# Redesigning a nanobody against a PEP-utilising enzyme mobile domain

Our target was a PEP-utilising enzyme mobile domain-containing protein from a Roizmanbacteria bacterium.

Target sequence: MAIILKGTPASLGVATGKVKILHNPSEIHKVNKGDILVTEMTDPLYMHAIRKAGGIITNIGGVLCHAAIVAREFKIPCIVGTINATTVLKDEQLVSMDATKGEIQDG

Starting nanobody, numbered sequentially along the chain: QVQLQESGGGLVQAGGSLRLSCAASGSIPSDAVLGWYRQAPGKQREFVAISFGTRSAYAGSVKGRFTISRDNAKNTVYLQMNSLEPEDTAVYYCNVETLRNDYWGQGTQVTVSA

Predicted starting complex, target first:
């Protein structure tokens, strides 16, 4: 399986799940338990979706951004700073993420 | 520990308005996300509105009709509901969520008659 995205490890671990792309906080209900939350960035309005997520991927942010901080607290694998995850990935796409390496693979 | 108690529900005709209140037993933490959710009979609980600081977000079905707000002096969260429809009939739950805690009220019934 080829690596399709890279980013900065923000919360270690691995996860496999369906991608749910959120463009704004009104979409938090799209995320089911174990899904991979994919968004530009997170802020406190995303908390209900974050709690359900099995993994988190963001376009922007560093190790001190909101997504990184809450993911470490919840022990959810998290990769930030992928630049374009929201445009490269598609809703319902099955992906595997290795947040130890900062790598995302299809399937 | 924060305890939440909703009030202000009841029976209203379609097109009417209600204001729900959610009283907190202690200070609502400054990092809390405030929310309203609802559950109609036989359905899963669904998102209605959330607020943090000056920002808010709403479910598409209620946007423009419902407004979440807060009075810090009273430790109270509000949901102003205008232009009510029969489809808004549900038990409405107040939610206060912090990084470590997720507090819910017991709910208040809103029934909208045609």

Every structure and binding change you will meet here was predicted by computation, and none was measured.

## 1. Candidate S51D

We began in the nanobody's CDR2 with S51D, replacing a serine that only grazed the target's L45. This candidate ranked lower than the starting design, which remained our template, the design to beat.

The aspartate made no lasting contact, and the nanobody settled into a different pose. A charge between I50 and F52, which both leaned on the target's L45, may have disturbed that hydrophobic stretch.

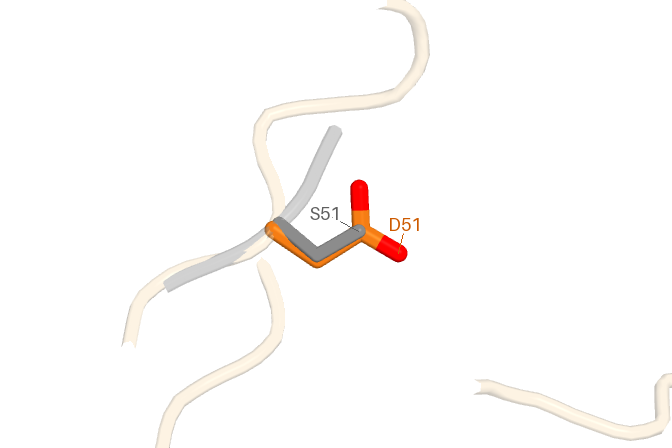
S51D, with the old binder laid onto the new pose and no target residue near enough to draw; close-ups show the old side chain in gray, the new in orange and target residues in blue. Dashes in these pictures mark polar contacts in a single prediction; the text goes by what most predictions agree on, which may be fewer bonds.

## 2. Candidate I50V

Next door, I50V trimmed a methyl group from a CDR2 residue resting against the target's L45. The candidate was predicted to bind more tightly and became the template.

Valine kept the L45 contact. Over in CDR3, D102 came up against the target's R51, while L99 lost its backbone hydrogen bond to that arginine. Perhaps the smaller side chain let the nanobody seat itself a little differently.

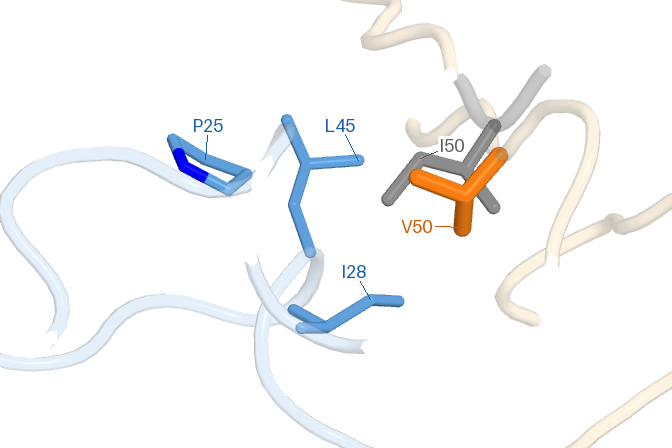
I50V, shown with the target's P25, I28 and L45.

## 3. Candidate S56G

S56G removed the side chain of a CDR2 serine that just brushed the target's L45. The ranking hardly moved, so we kept the template.

Glycine was just as peripheral, which suggested that the serine's hydroxyl had contributed little.

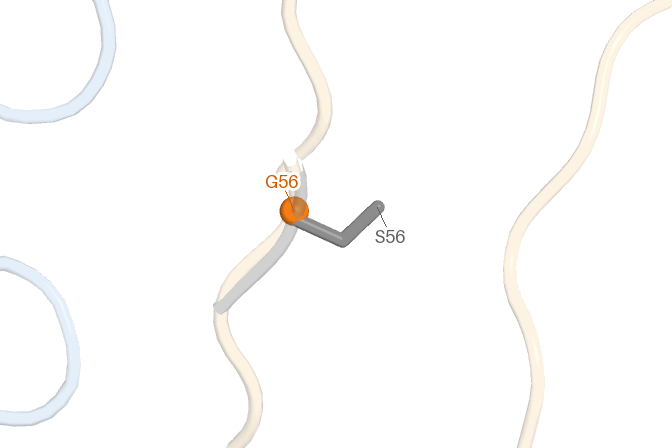
S56G, with no target residue close enough to appear.

## 4. Candidate S51Y

Back at the nanobody's position 51, S51Y put a large aromatic ring where serine had skimmed the target's L45. We saw neither a predicted gain nor a loss, and the template stood.

For all its size, tyrosine also only skimmed L45. It probably pointed away from the interface, where extra bulk bought nothing.

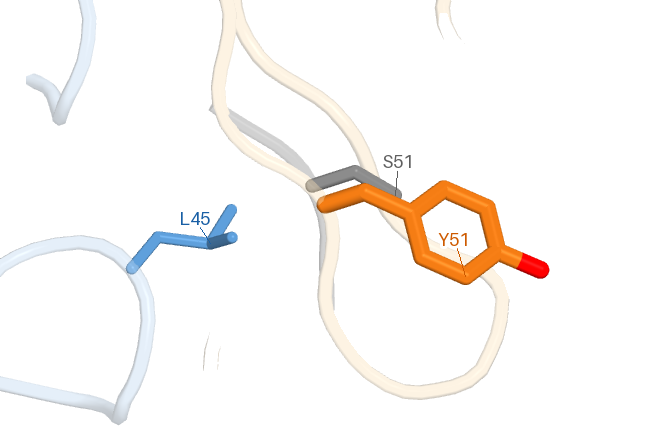
S51Y beside the target's L45.

## 5. Candidate F52W

F52W enlarged a CDR2 ring that lay against P44 and L45 in a target helix. Predicted binding was about the same, and the mutation was not carried forward.

Tryptophan covered the same residues. Meanwhile, the nanobody's E97 traded side-chain packing against the target's R51 for packing against H48. Either ring seemed adequate for this hydrophobic patch.

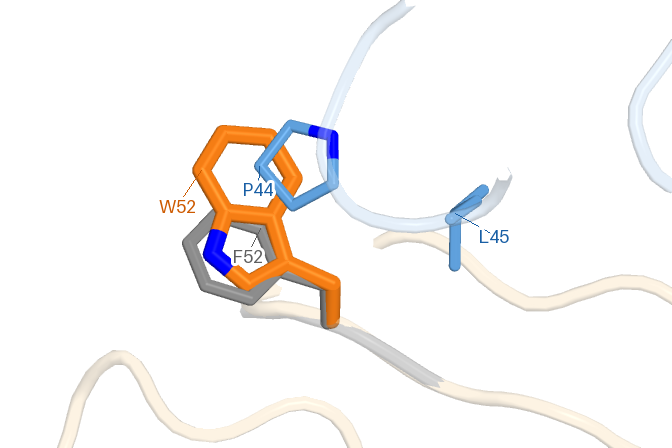
F52W with the target's P44 and L45.

## 6. Candidate D102P

In CDR3, D102P replaced the aspartate that now lay against the target's R51. This mutation was predicted to destabilize the complex, so it was dropped.

Proline still touched R51, but it offered no negative charge to complement the arginine. Its ring also restricts the backbone, and either effect could have been responsible.

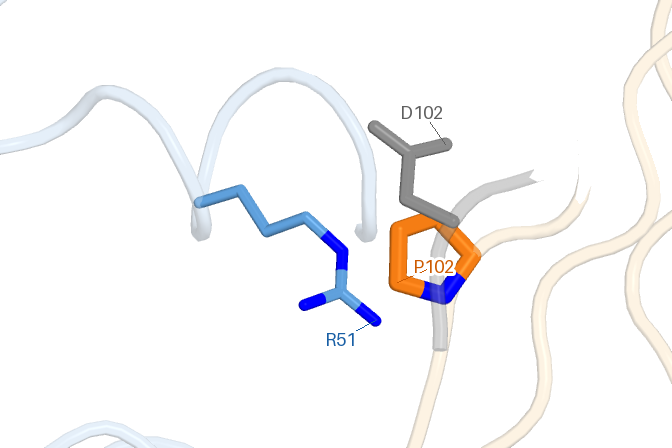
D102P next to the target's R51.

## 7. Candidate V33F

Then came CDR1, where V33F swapped a compact side chain in contact with the target's P44 for an aromatic one. The result was a large predicted loss, and the template was unchanged.

No reliable pose emerged, so there were no new contacts to interpret. The likeliest explanation was crowding, with a ring forced into space that suited a valine.

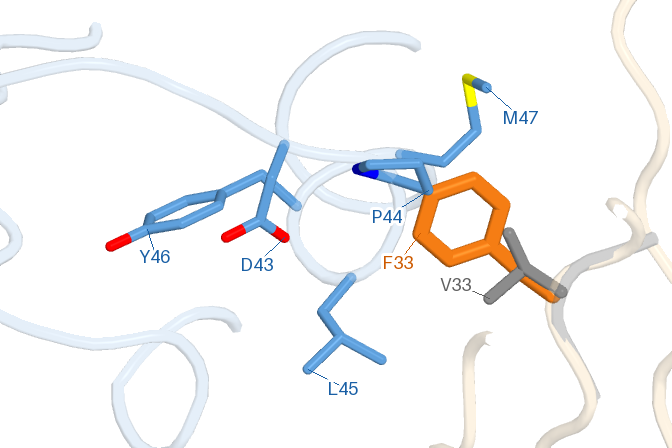
V33F laid onto the template's pose, with the target's D43, P44, L45, Y46 and M47.

## 8. Candidate R55G

The nanobody's R55, in CDR2, formed a salt bridge with the target's D43 and also lay along L45. R55G took that whole side chain away. The candidate was predicted to bind more weakly, and we kept the arginine.

Glycine had no persistent contact, and the pose shifted. Arginine's charged tip and long hydrocarbon stem had plausibly both helped hold CDR2 in place.

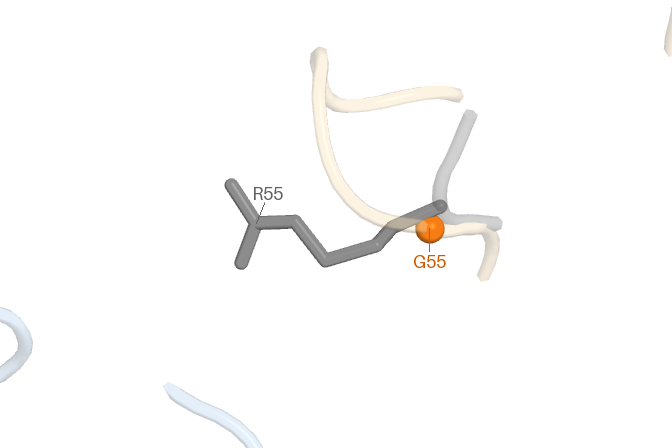
R55G, with the old binder laid onto the new pose and no target residue within drawing range.

## 9. Candidate Y58N

Y58N exchanged a CDR2 tyrosine, in marginal contact with the target's S26, for a smaller polar residue. It ranked level with the template and was set aside.

Position 58 now made a backbone hydrogen bond to S26. Such a bond need not depend on the side chain, and here it brought no evident benefit.

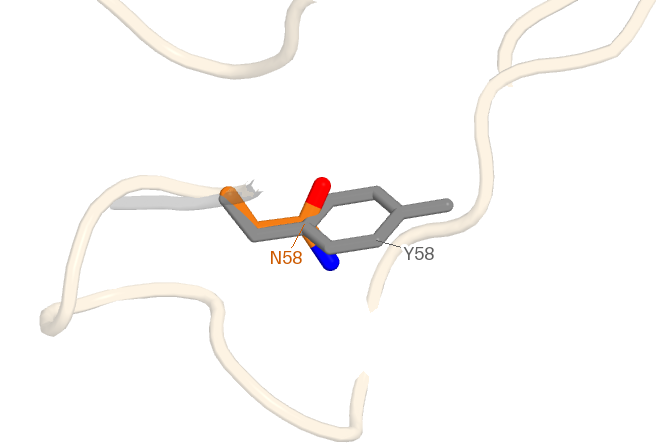
Y58N, with no target residue near enough to show.

## 10. Candidate E97L

In CDR3, E97 lay against the target's M47 and R51 and formed a salt bridge with the latter. E97L made it hydrophobic. The mutation was predicted to stabilize the complex, giving us a new template.

Leucine nestled against M47, H48 and R51, and the nanobody's N95 gained a hydrogen bond to H48. The salt bridge was gone, as were the backbone hydrogen bond from the nanobody's T98 to R51 and the contact between its L99 and the target's F74.

Why accept that trade? Methionine, a histidine ring and an arginine's stem can all shelter a nonpolar side chain, whereas partly burying a glutamate means stripping away its water. The nanobody's D102 was also nearby to balance the arginine's charge.

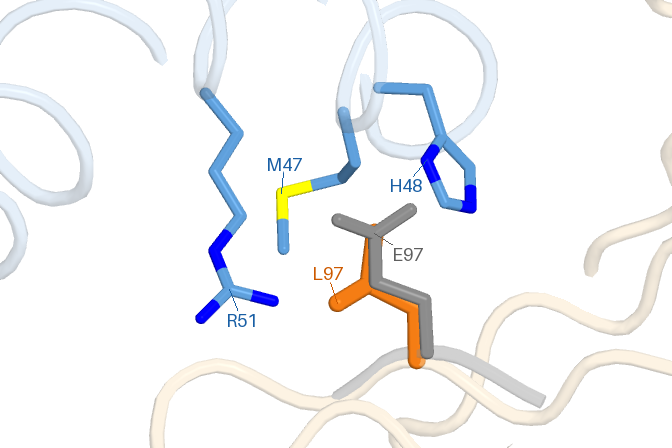
E97L among the target's M47, H48 and R51.

## 11. Candidate S56R

With V50 and L97 in place, S56R put a long, positive side chain on the CDR2 serine at the fringe of the target's L45. The candidate was predicted to bind worse and was not kept.

Arginine made no more than glancing contact with L45, so the contacts did not explain the loss.

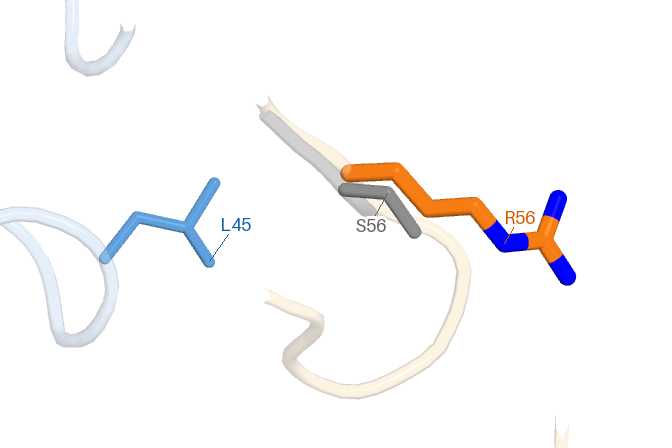
S56R near the target's L45.

## 12. Candidate S51I

S51I introduced a branched, hydrophobic residue at the nanobody's position 51, where serine still had only a faint contact with the target's L45. The ranking was essentially unchanged, and so was our template.

Isoleucine stayed on the margin, although the nanobody's L99 regained contact with the target's F74. With serine, tyrosine and isoleucine all tolerated, aspartate's earlier loss looked more like a matter of charge than of size.

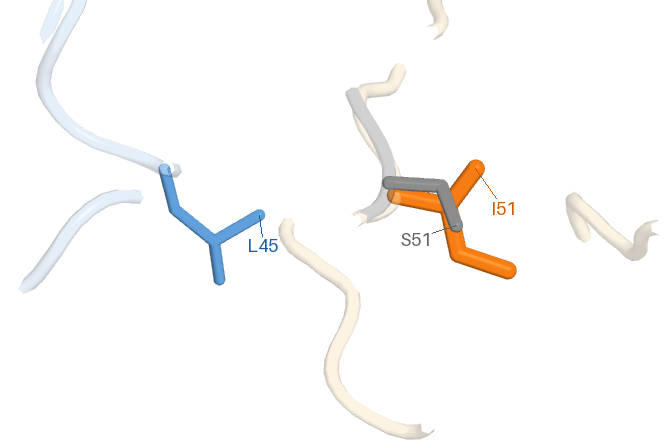
S51I alongside the target's L45.

## 13. Candidate S56E

S56E placed a negative charge on the nanobody's S56, which had scarcely reached the target's L45. This candidate ranked lower, and serine stayed.

Glutamate scarcely reached L45 either. Since both charges had fared poorly while glycine was tolerated, the position may have preferred something small and neutral, though the contacts gave no reason why.

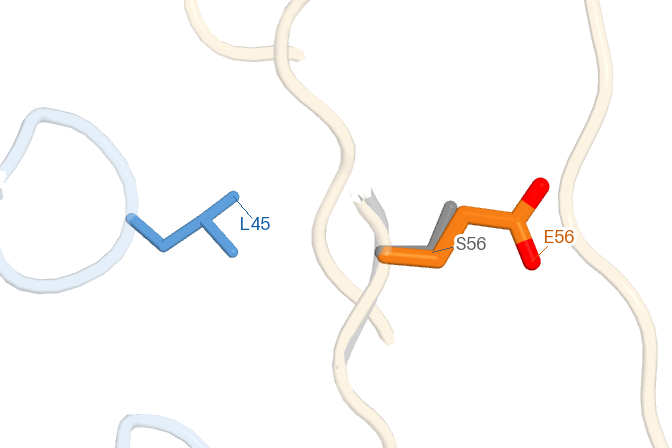
S56E and the target's L45.

## 14. Candidate D102E

By now the nanobody's D102 both rested against the target's R51 and formed a salt bridge with it. D102E lengthened that side chain by one carbon. Predicted binding held steady, and we stayed with aspartate.

Glutamate preserved the salt bridge without the close packing. In the framework, Y37 gained a hydrogen bond to the target's H48, while W104 lost contact with it. Set beside the proline result, this suggested that an acid of either length would serve.

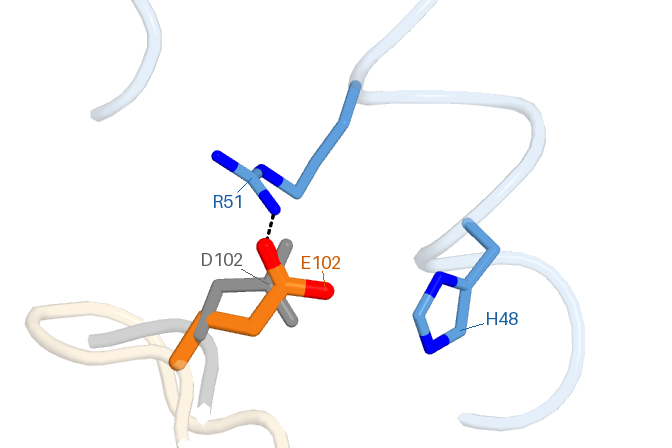
D102E with the target's H48 and R51.

## 15. Candidate T98S

T98S removed a methyl group from a CDR3 threonine that lightly touched the target's M47. This brought a predicted gain, and the candidate became the template.

Serine had only slight contact with the target's M47 and F74, too little to account for the improvement. Losing the branch near the backbone may have let the loop settle more comfortably.

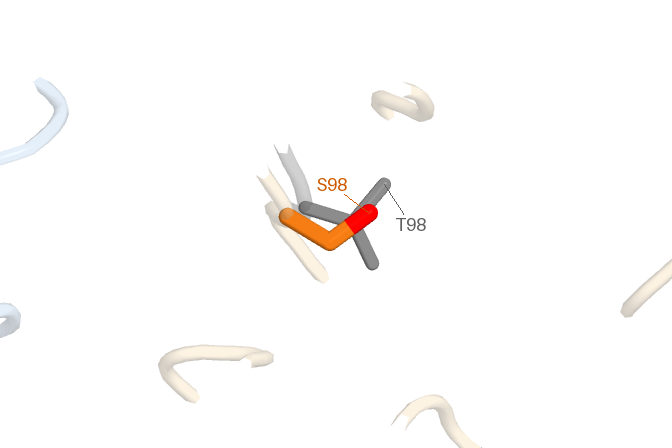
T98S, with no target residue close enough to draw.

## 16. Candidate L97P

L97P put proline in place of the CDR3 leucine that sat against the target's M47, H48 and R51. The candidate ranked far lower, and leucine was retained.

The complex could no longer be modelled with confidence. Proline lacks both leucine's reach and a backbone NH, so it may have sacrificed the packing and distorted the base of CDR3.

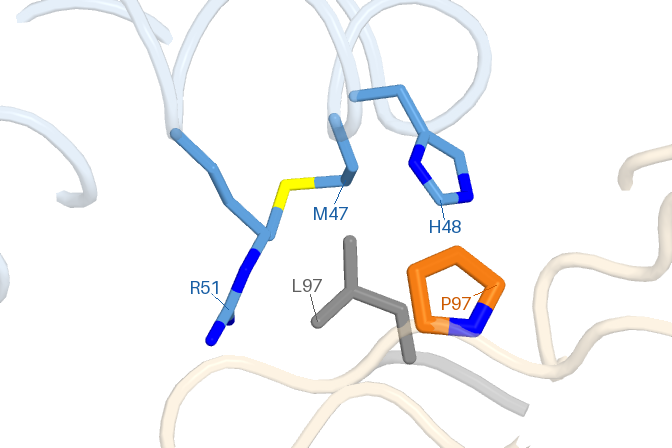
L97P laid out with the target's M47, H48 and R51.

## What the predictions favored for this target

The best design overall carried I50V, E97L and T98S. It ranked far higher than the start, and its interface was predicted with confidence.

Final nanobody: QVQLQESGGGLVQAGGSLRLSCAASGSIPSDAVLGWYRQAPGKQREFVAVSFGTRSAYAGSVKGRFTISRDNAKNTVYLQMNSLEPEDTAVYYCNVLSLRNDYWGQGTQVTVSA

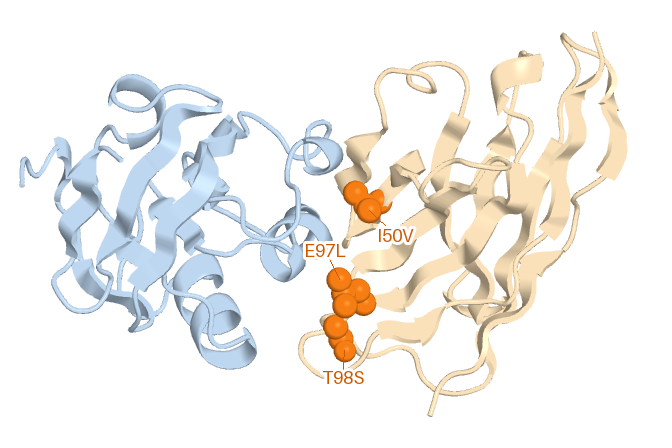
The final complex, with the target in pale blue, the nanobody in pale orange and the side chains that differ from the start as orange spheres.

So what did this target want? Around its P44 and L45, the predictions favored hydrophobic side chains of the right size: a compact valine at nanobody position 33, valine over isoleucine at 50, and either phenylalanine or tryptophan at 52. Alongside them, the nanobody's R55 paired with the target's D43.

Against the target's M47, H48 and R51, they favored leucine at nanobody position 97, even at the price of a salt bridge, with an acid at 102 to meet the arginine. At 98, serine was preferred to threonine.

Other contacts completed the interface, although mutations never tested most of them. The nanobody's Y37, N95 and W104 surrounded the target's H48. Its L99 lay against the target's V70 and E73, and its R100 formed a salt bridge with E73. Its F47, A57 and Y58 met the target's P25, S26 and I28 region, where asparagine served about as well at 58.

The predictions argued most strongly against a bulky ring at nanobody position 33 and proline at 97. They also disfavored proline at 102, removing R55, aspartate at 51, and long charged side chains at 56. Throughout, the favored changes were better fits on an existing surface, and added bulk never brought a predicted gain.